Substitutions in an antibody Fv directed at a Bradyrhizobium CdiI-domain protein

The target was a CdiI immunity protein domain-containing protein from Bradyrhizobium, or possibly one domain of it, with the sequence: MATPYGKIDFETEALKIYETDERERLFAGAYERFPGYQGAQMIDALDYIMDGFEQSFASKYTEGDWLAISEQLADHVHNGLT

The starting binder was an antibody Fv with these heavy-chain (HC) and light-chain (LC) variable domains: VH: QVQLVQSGAEVKKPGSSVKVSCKASGGTFYKLAISWVRQAPGQGLEWMGWISIRFRLTNYAQKFQGRVIITADESSNTAYMELNSLKSEDTAVYYCAKLLKVADDSGDNISYTALDIWGQGTMVTVSS VL: DIVLTQTPLSLPVSLGDQASISCRSSQSLVNVYGDDLLHWYLQKPGQSPKLLIYKASNRASGVPDRFSGSGSGTDFTLKISRVEAEDLGVYFCSQDDNNLRATFGAGTKLELK

Co-folded model of the target and the binder:
């Protein structure tokens, strides 16, 4: 979502992306591939989910905007897995 | 492609702290995981900890727990290792190194292992 | 608490020799994915370590095919089919457990006779 001056509110945009149907699909996929989520497996599961969101959404933004969005999105993903 | 360039040598007194920087280029910084490894003169390699930059998650060797802080600054593409309460035994070359991401044989699962790109090292000398 | 024991600690060679270095682990290094998490590094004098072999047998990018790794579980070997001058230095084996917590062997110095 852009501001009145054409800038994206990155916190709001990250939440929009997180609340799509992709969340359920990606979390289910991570659970299937990395059961247990311990140690390095937790980082692998988190990366799997973030890479999936990136694959589905990053092309809709500039590289700089995606970087800012993904920073906020990573917090949602981490909180959701733990 | 990824390159890691570390800050210059430091001479410190016992009881002080040092903060070594590790600037990354040639890749996507927030997707990196960085380990810190040290080597005392004439000695082997000793792992200190790692950071997953994307998630700001750290893991420290028990020996350094409470004395080491590993951080990253995405705006400058730089990771940092701070070691507090220095002793003469902390005299060493300190390396940052990137964890390698590899796919399994199927290509479906990607995980971290090993240290494929190393910084040039930072000599820290602790003496009175 | 995983201990890696390298043998020999010093390996004198002539250029062109075959060299073989052993690394033995106190515990199995197979992770939850079925991979042997044993890696080999070369450190030349005054330089940073360089990754040679990861996951027991995979050569890192740019590593010549005269380097090969083998072994599984607890016993691992690095072989150099024809030692060149650029191969001299200290070889370390390393493991990373399911938490990416690395430990290193003590090193094997490959040096000229």
């Amino acid at each position: 979502m852009a501001t009145p001056y054409g800038k994206i509110d990155f916190e709001t945009e990250a939440l929009k992306i997180y609340e799509t149907d992709e969340r359920e699909r990606l979390f289910a996929g991570a659970y299937e591939r990395f059961p247990g989520y311990q140690g390095a497996q937790m980082i692998d599961a988190l990366d799997y989910i973030m890479d999936g969101f990136e694959q589905s959404f990053a092309s809709k933004y500039t590289e700089g905007d995606w970087l800012a969005i993904s920073e906020q999105l990573a917090d949602h993903v981490h909180n959701g897995l733990t | 492609q990824v390159q890691l360039v570390q800050s210059g040598a430091e001479v410190k007194k016992p009881g002080s702290s040092v903060k070594v920087s590790c600037k990354a280029s040639g890749g996507t910084f927030y997707k990196l995981a960085i380990s810190w490894v040290r080597q005392a003169p004439g000695q082997g390699l000793e792992w200190m900890g790692w950071i997953s930059i994307r998630f700001r998650l750290t893991n420290y060797a028990q020996k350094f727990q409470g004395r080491v802080i590993i951080t990253a600054d995405e705006s400058s593409n730089t990771a940092y290792m701070e070691l507090n309460s220095l002793k003469s035994e902390d005299t060493a070359v300190y390396y940052c190194a990137k964890l390698l991401k590899v796919a399994d044989d199927s290509g479906d699962n990607i995980s971290y292992t090993a240290l494929d790109i190393w910084g040039q090292g930072t000599m820290v000398t602790v003496s009175s | 608490d995983i201990v890696l024991t390298q043998t020999p600690l010093s390996l004198p060679v002539s250029l062109g020799d075959q060299a073989s270095i052993s690394c033995r682990s106190s515990q199995s290094l197979v992770n939850v994915y079925g991979d042997d998490l044993l890696h080999w590094y070369l450190q030349k004098p005054g330089q940073s370590p360089k990754l040679l072999i990861y996951k027991a047998s995979n050569r890192a990018s740019g590593v010549p095919d005269r380097f090969s790794g083998s072994g599984s579980g607890t016993d691992f070997t690095l072989k150099i089919s024809r030692v060149e001058a650029e191969d001299l230095g200290v070889y370390f084996c390393s493991q990373d457990d399911n938490n990416l917590r690395a430990t290193f062997g003590a090193g094997t110095k490959l040096e000229l006779k």

The site was largely helical, combining acidic residues (Asp44, Asp47, Asp51, Glu54, Glu71, Asp75) with nonpolar ones (Ala40, Ile43, Leu46, Met50, Leu67, Ala74) and the loop residue Phe34. Binder residues carry the prefix HC or LC throughout, and unprefixed residues belong to the target. Numbering is sequential along each chain and follows no antibody scheme. Each design was built from the best one so far, called the reference, and compared with it. All structures and binding effects were computed rather than measured, and may be mistaken.

HC R54V + LC N99L rendered the binder far less sticky toward the target in the prediction. In the starting design, HC Arg54 of CDR-H2 formed salt bridges with Asp47, Asp51 and Glu54 and lay against Met50, whereas LC Asn99 only grazed Gln38, Gly39 and Ala40. The variant could not be placed reliably. Removing a positive charge from that acidic cluster was the likelier cause.

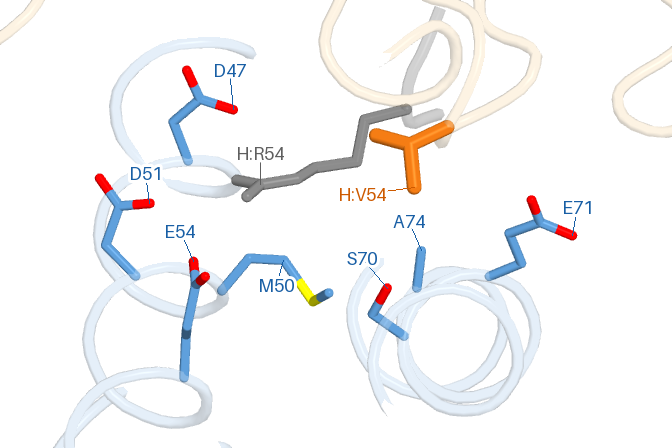
HC R54V near target Asp47, Met50, Asp51 and Glu54, with the old side chain in gray, the new one in orange and target residues in blue. The close-ups each come from a single predicted structure, whose polar contacts are dashed; some don't hold up in repeat predictions, and the text doesn't count them.

HC L57A + LC L100A was likely a large setback. HC Leu57 had rested against Ile43 and His78, and LC Leu100 against Ala40. The shorter alanines kept only a faint contact with Ala40, and CDR-L1 also lost the packing of LC Val32 against Gln41 and the hydrogen bond from LC Tyr33 to Asp44. One or both leucines may have helped seat the binder.

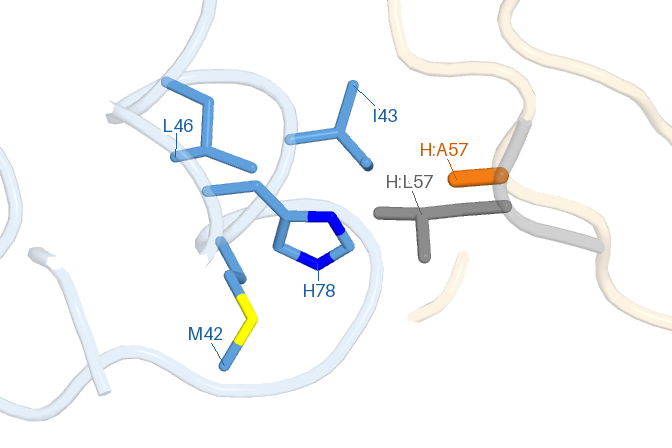
HC L57A with target Met42, Ile43, Leu46 and His78.

The binder bearing HC F55R + HC D108W was predicted to stick far worse than the reference. HC Phe55 had covered Leu46, Asp47, Met50 and Ala74, a mostly nonpolar patch presumably better suited to an aromatic ring than to a charged group. HC Asp108 of CDR-H3 had merely brushed Arg33. No dependable binding arrangement emerged for the variant.

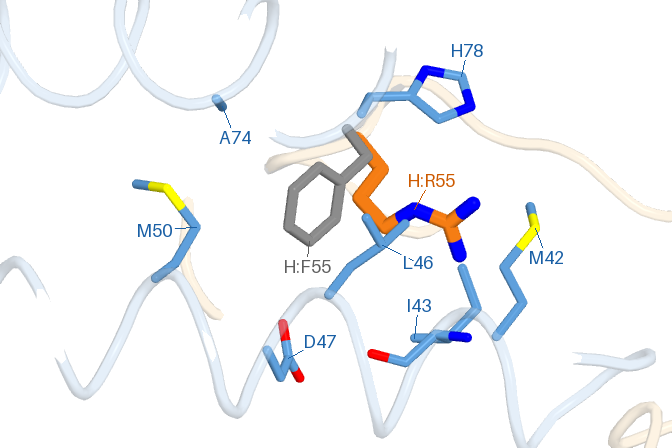
HC F55R, laid onto the earlier design's pose, with target Leu46, Asp47, Met50 and Ala74.

For modelled binding, HC Y30F + LC Y33F was about neutral. Without their hydroxyls, HC Phe30 lost the hydrogen bond to Glu54 and LC Phe33 the one to Asp44. The former ring kept Leu67 and added Ser70 and Glu71, while the latter kept Phe34. Light-chain packing against Gln41 and the bridge from HC Arg54 to Glu54 also disappeared. Either these contacts mattered little or the new packing offset them. The reference was retained.

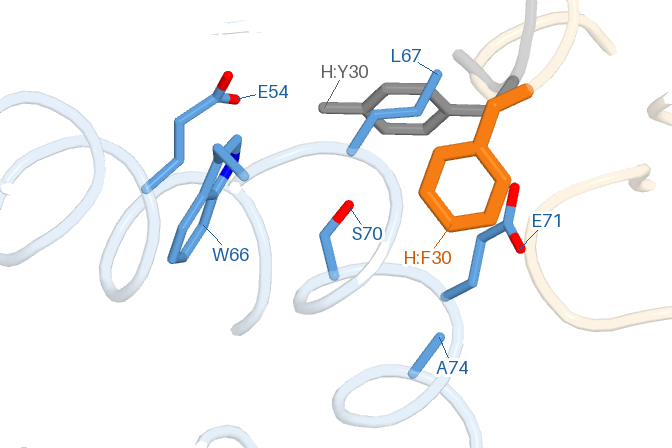
HC Y30F with target Glu54, Leu67, Ser70 and Glu71.

HC L57F + LC Y33F weakened predicted binding. HC Phe57 still met Ile43 but exchanged His78 for Met42, and the light chain again lost its contacts with Asp44 and Gln41. Because LC Y33F had been tolerated in the preceding design, HC L57F was the more plausible cause, although neither was tested alone.

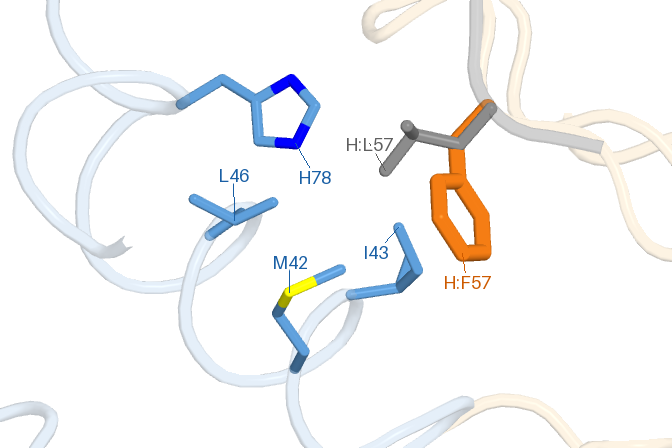
HC L57F with target Met42, Ile43 and His78.

HC F55Q + HC S111D made the modelled binder much less sticky. HC Gln55 retained Leu46 and hydrogen-bonded to Asp47, but gave up Met50 and Ala74. HC Arg54 lost its bridge to Asp47, against which HC Tyr112 now packed. HC Asp111, like the serine before it, just reached Asp44, bringing like charges together. Reduced nonpolar coverage and repulsion could both have contributed.

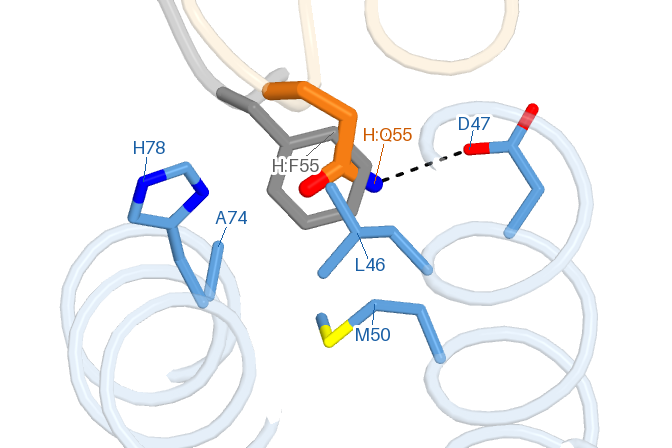
HC F55Q with target Leu46, Asp47, Met50 and Ala74.

HC R54Y + LC N99V was likely a severe setback, and the variant had no trustworthy placement. Tyrosine offers bulk and a hydrogen-bond donor, but cannot reproduce the salt bridges of HC Arg54 to Asp47, Asp51 and Glu54. Since LC Asn99 was peripheral, the result suggested that size could not stand in for charge at HC position 54.

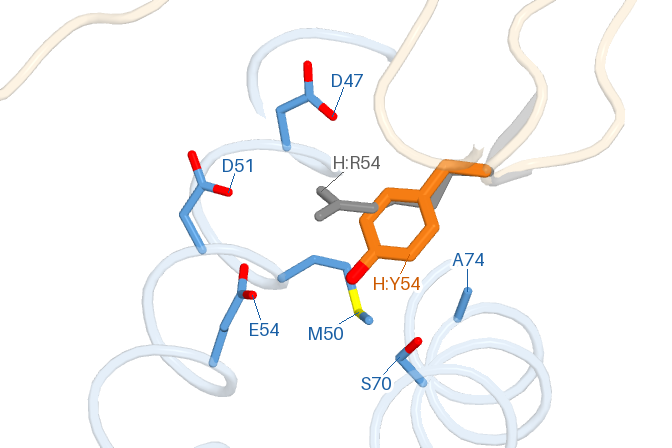
HC R54Y with target Asp47, Met50, Asp51 and Glu54.

The binder bearing HC A33I + HC D108I was expected to stick better than the reference. HC Ala33 of CDR-H1 had made no persistent contact, whereas the larger isoleucine reached the hydrophobic Ile43. HC Ile108 skimmed Arg33 just as the aspartate had. The added packing, or the removal of a negative charge from a binder facing an acidic target, could have explained the gain. Both substitutions were carried forward in a new reference.

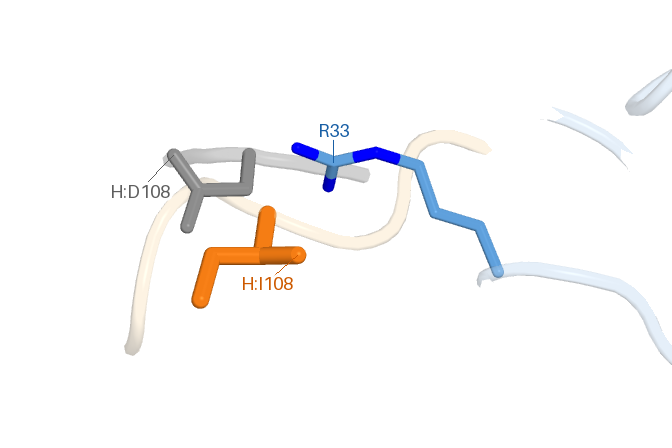
HC D108I with target Arg33.

For predicted binding, HC K31Y + LC N98Y was highly detrimental. HC Lys31 had formed a salt bridge with Glu54, and LC Asn98 of CDR-L3 a backbone-to-backbone hydrogen bond with Ala40. The variant's position on the target was uncertain, so loss of the charge could not be distinguished from possible crowding by either ring.

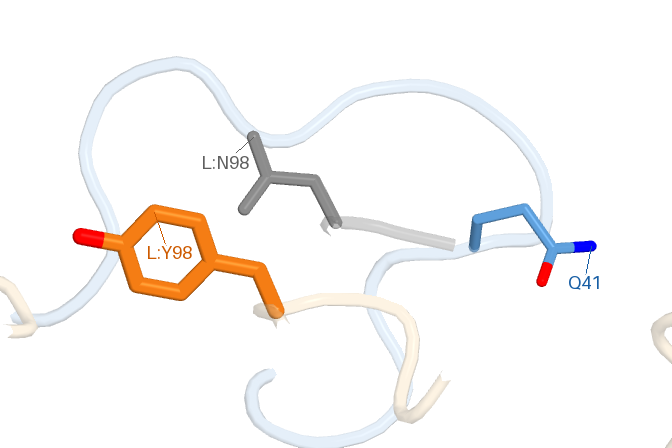
LC N98Y with target Gln41.

HC R56G + LC N98S left computed binding essentially as it was, and was not adopted. Glycine abolished the salt bridge from HC Arg56 to Asp75, which therefore seemed dispensable. LC Ser98 preserved the bond to Ala40, consistent with an interaction made by main-chain atoms.

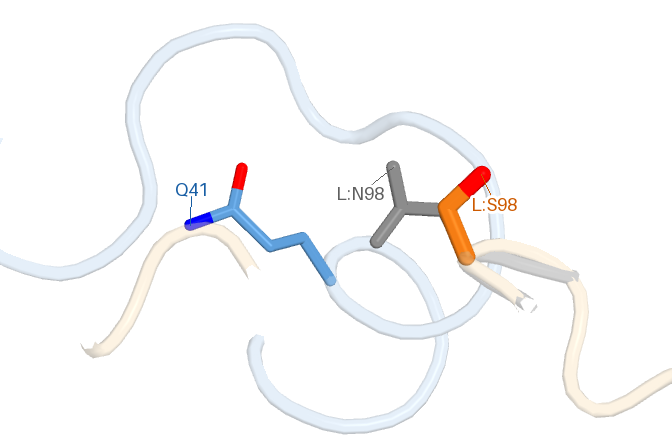
LC N98S with target Gln41.

HC N109D + LC N58D rendered the binder stickier in the prediction. HC Asn109 had lightly touched Arg33, LC Asn58 of CDR-L2 had no stable contact, and neither aspartate engaged the target consistently. The contacts thus did not explain the gain. This design became the reference, adding both aspartates to the earlier isoleucines.

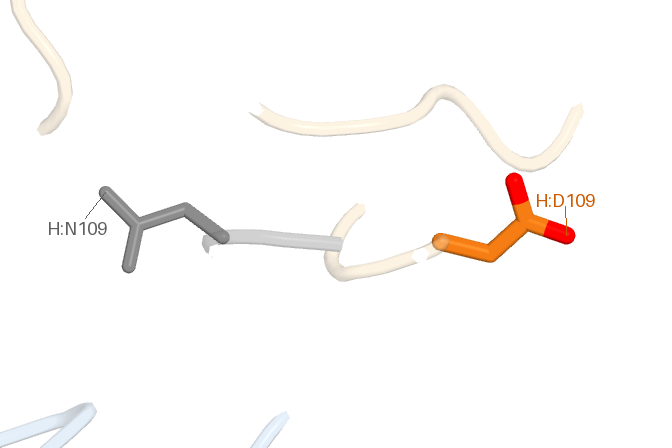
HC N109D, with the old binder laid onto the new pose and no target residue near enough to draw.

HC I108F + HC S111R was likely a setback. HC Phe108 lost the isoleucine's marginal contact with Arg33. HC Arg111, although opposite in charge to Asp44, only grazed it as the serine had and formed no salt bridge. These small differences gave no clear reason for the decline.

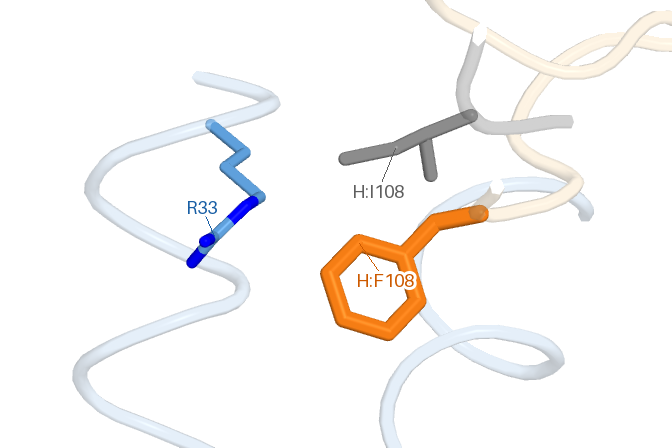
HC I108F with target Arg33.

The binder bearing HC R54H + LC N98L was modelled as sticking far worse than the reference. Histidine, shorter than arginine and mostly uncharged, stayed against Met50 but made none of the salt bridges, and HC Tyr30 lost its hydrogen bond to Glu54. LC Leu98 kept the backbone bond to Ala40, which pointed to the missing arginine as the main problem.

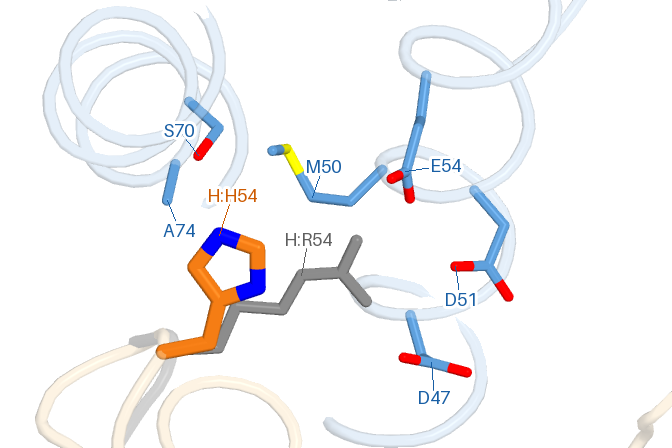
HC R54H with target Asp47, Met50, Asp51 and Glu54.

For computed binding, HC R54V + LC N98T was strongly detrimental. HC Val54 had only glancing contact with Ser70 and Ala74 in place of the arginine's network, while LC Thr98 remained bonded to Ala40. HC Tyr30 traded its bond to Glu54 for packing against Ser70, HC Phe55 lost Asp47, and HC Arg56 lost a bridge to Glu71 present in this reference. The arginine at HC position 54 may therefore also have held its neighbours in place.

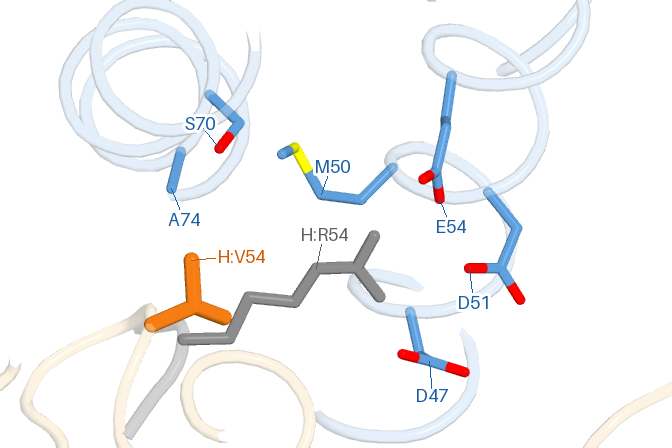
HC R54V with target Asp47, Asp51, Glu54, Ser70 and Ala74.

HC L57K + HC I110L weakened modelled binding. In this reference HC Leu57 only skirted Met42, Leu46 and His78, and lysine retained just the touch on His78. HC Ile110 had packed against Phe34, whereas leucine made slight contact with Phe34 and Asp44. Poorer nonpolar fit at either position was a plausible cause, since even isomeric side chains differ in shape.

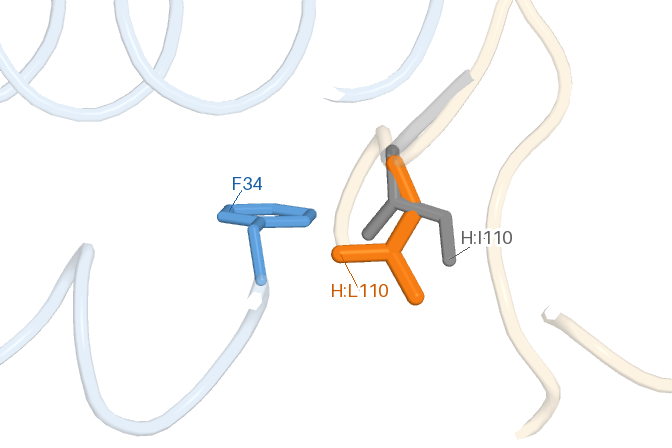
HC I110L with target Phe34.

HC Y30D + HC R56L made the binder neither appreciably more nor less sticky in the prediction, and the reference stood. HC Asp30 lost the tyrosine's bond to Glu54 and scarcely reached Leu67 and Ser70. HC Leu56 gave up the bridges to Glu71 and Asp75, while LC Val32 gained packing against Gln41. Both substituted positions again appeared tolerant despite their well-defined contacts.

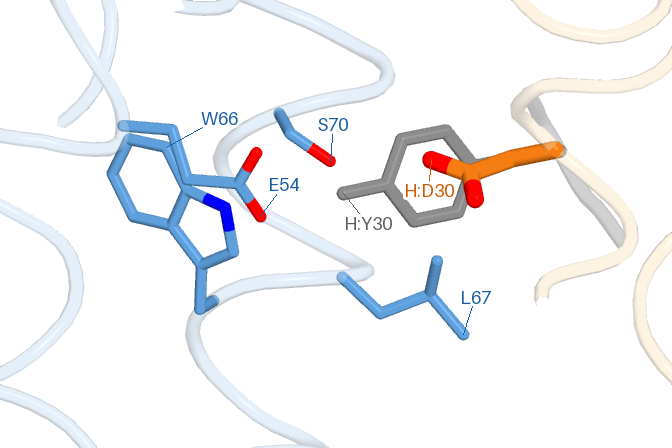
HC Y30D with target Glu54, Leu67 and Ser70.

HC K31H + LC Y33L was likely a major setback. HC His31 reduced the salt bridge with Glu54 to a light touch, and LC Leu33 held neither Phe34 nor Asp44. The links from HC Tyr30 to Glu54 and from HC Arg56 to Glu71 went too. Loss of the lysine's charge, the tyrosine's ring or both could have been responsible.

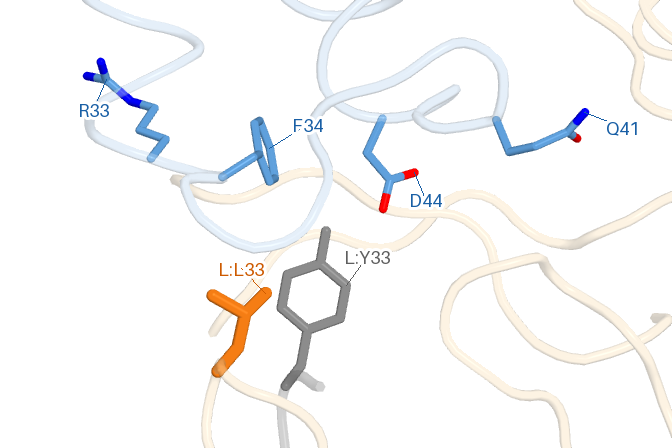
LC Y33L with target Phe34, Gln41 and Asp44.

The binder bearing HC L57Y + LC L100E was predicted to stick about as well as the reference, but in a shifted pose. HC Tyr57 packed against Met42, Ile43 and His78, where leucine had sat loosely, and LC Glu100 met Gly39 instead of Ala40. HC Trp50 gained Gly39 and Ala40, and HC Ser52 gained Ile43. In exchange, HC Tyr30 lost Glu54 and Leu67, and HC Lys31 its salt bridge. Gains and losses apparently balanced, and the pair was not kept.

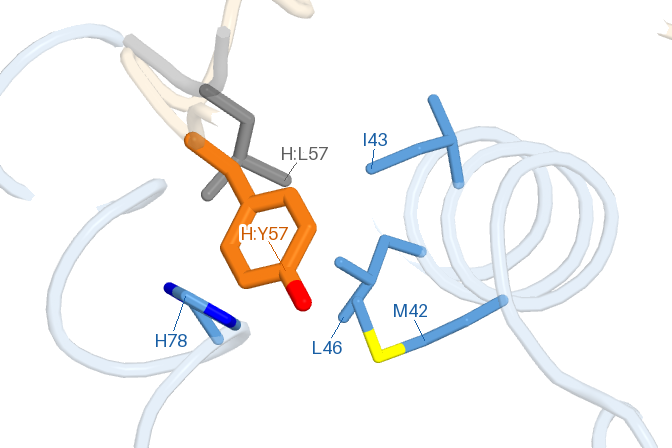
HC L57Y with target Met42, Ile43 and His78.

The best design overall carried HC A33I + HC D108I + HC N109D + LC N58D and was predicted to bind better than the start. Its interface was modelled with moderate confidence, and the packing of HC Ile33 against Ile43 was no longer among its clear contacts. Its sequences were: VH: QVQLVQSGAEVKKPGSSVKVSCKASGGTFYKLIISWVRQAPGQGLEWMGWISIRFRLTNYAQKFQGRVIITADESSNTAYMELNSLKSEDTAVYYCAKLLKVADDSGIDISYTALDIWGQGTMVTVSS VL: DIVLTQTPLSLPVSLGDQASISCRSSQSLVNVYGDDLLHWYLQKPGQSPKLLIYKASDRASGVPDRFSGSGSGTDFTLKISRVEAEDLGVYFCSQDDNNLRATFGAGTKLELK

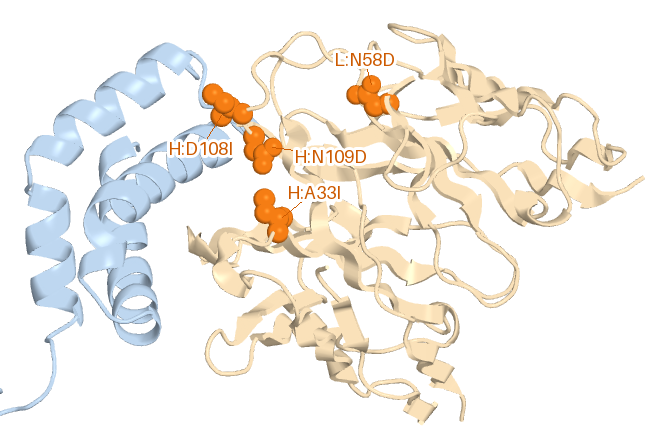
The final complex, with the target in pale blue, the binder in pale orange and side chains differing from the start as orange spheres.

Because all substitutions came in pairs, preferences at single positions remained inferences. The predictions favored, above all, a long cationic side chain facing Asp47, Asp51 and Glu54, supplied by HC Arg54 and supported by HC Lys31 and the unvaried HC Lys101. They also favored nonpolar cover beside those acids: the ring of HC Phe55 over Leu46, Met50 and Ala74, and HC Ile110 with an aromatic LC residue 33 at Phe34. HC Trp50 and HC Tyr112, neither of them varied, covered Ile43. HC positions 30 and 56 tolerated change, and LC position 98 accepted a small serine. The gains came from positions that initially had little or no contact, with isoleucines at HC 33 and 108 and aspartates at HC 109 and LC 58. The predictions argued against replacing HC Arg54 or HC Lys31 with neutral residues, making HC position 55 polar, placing a charge at HC position 111, or trimming HC Leu57 and LC Leu100 together.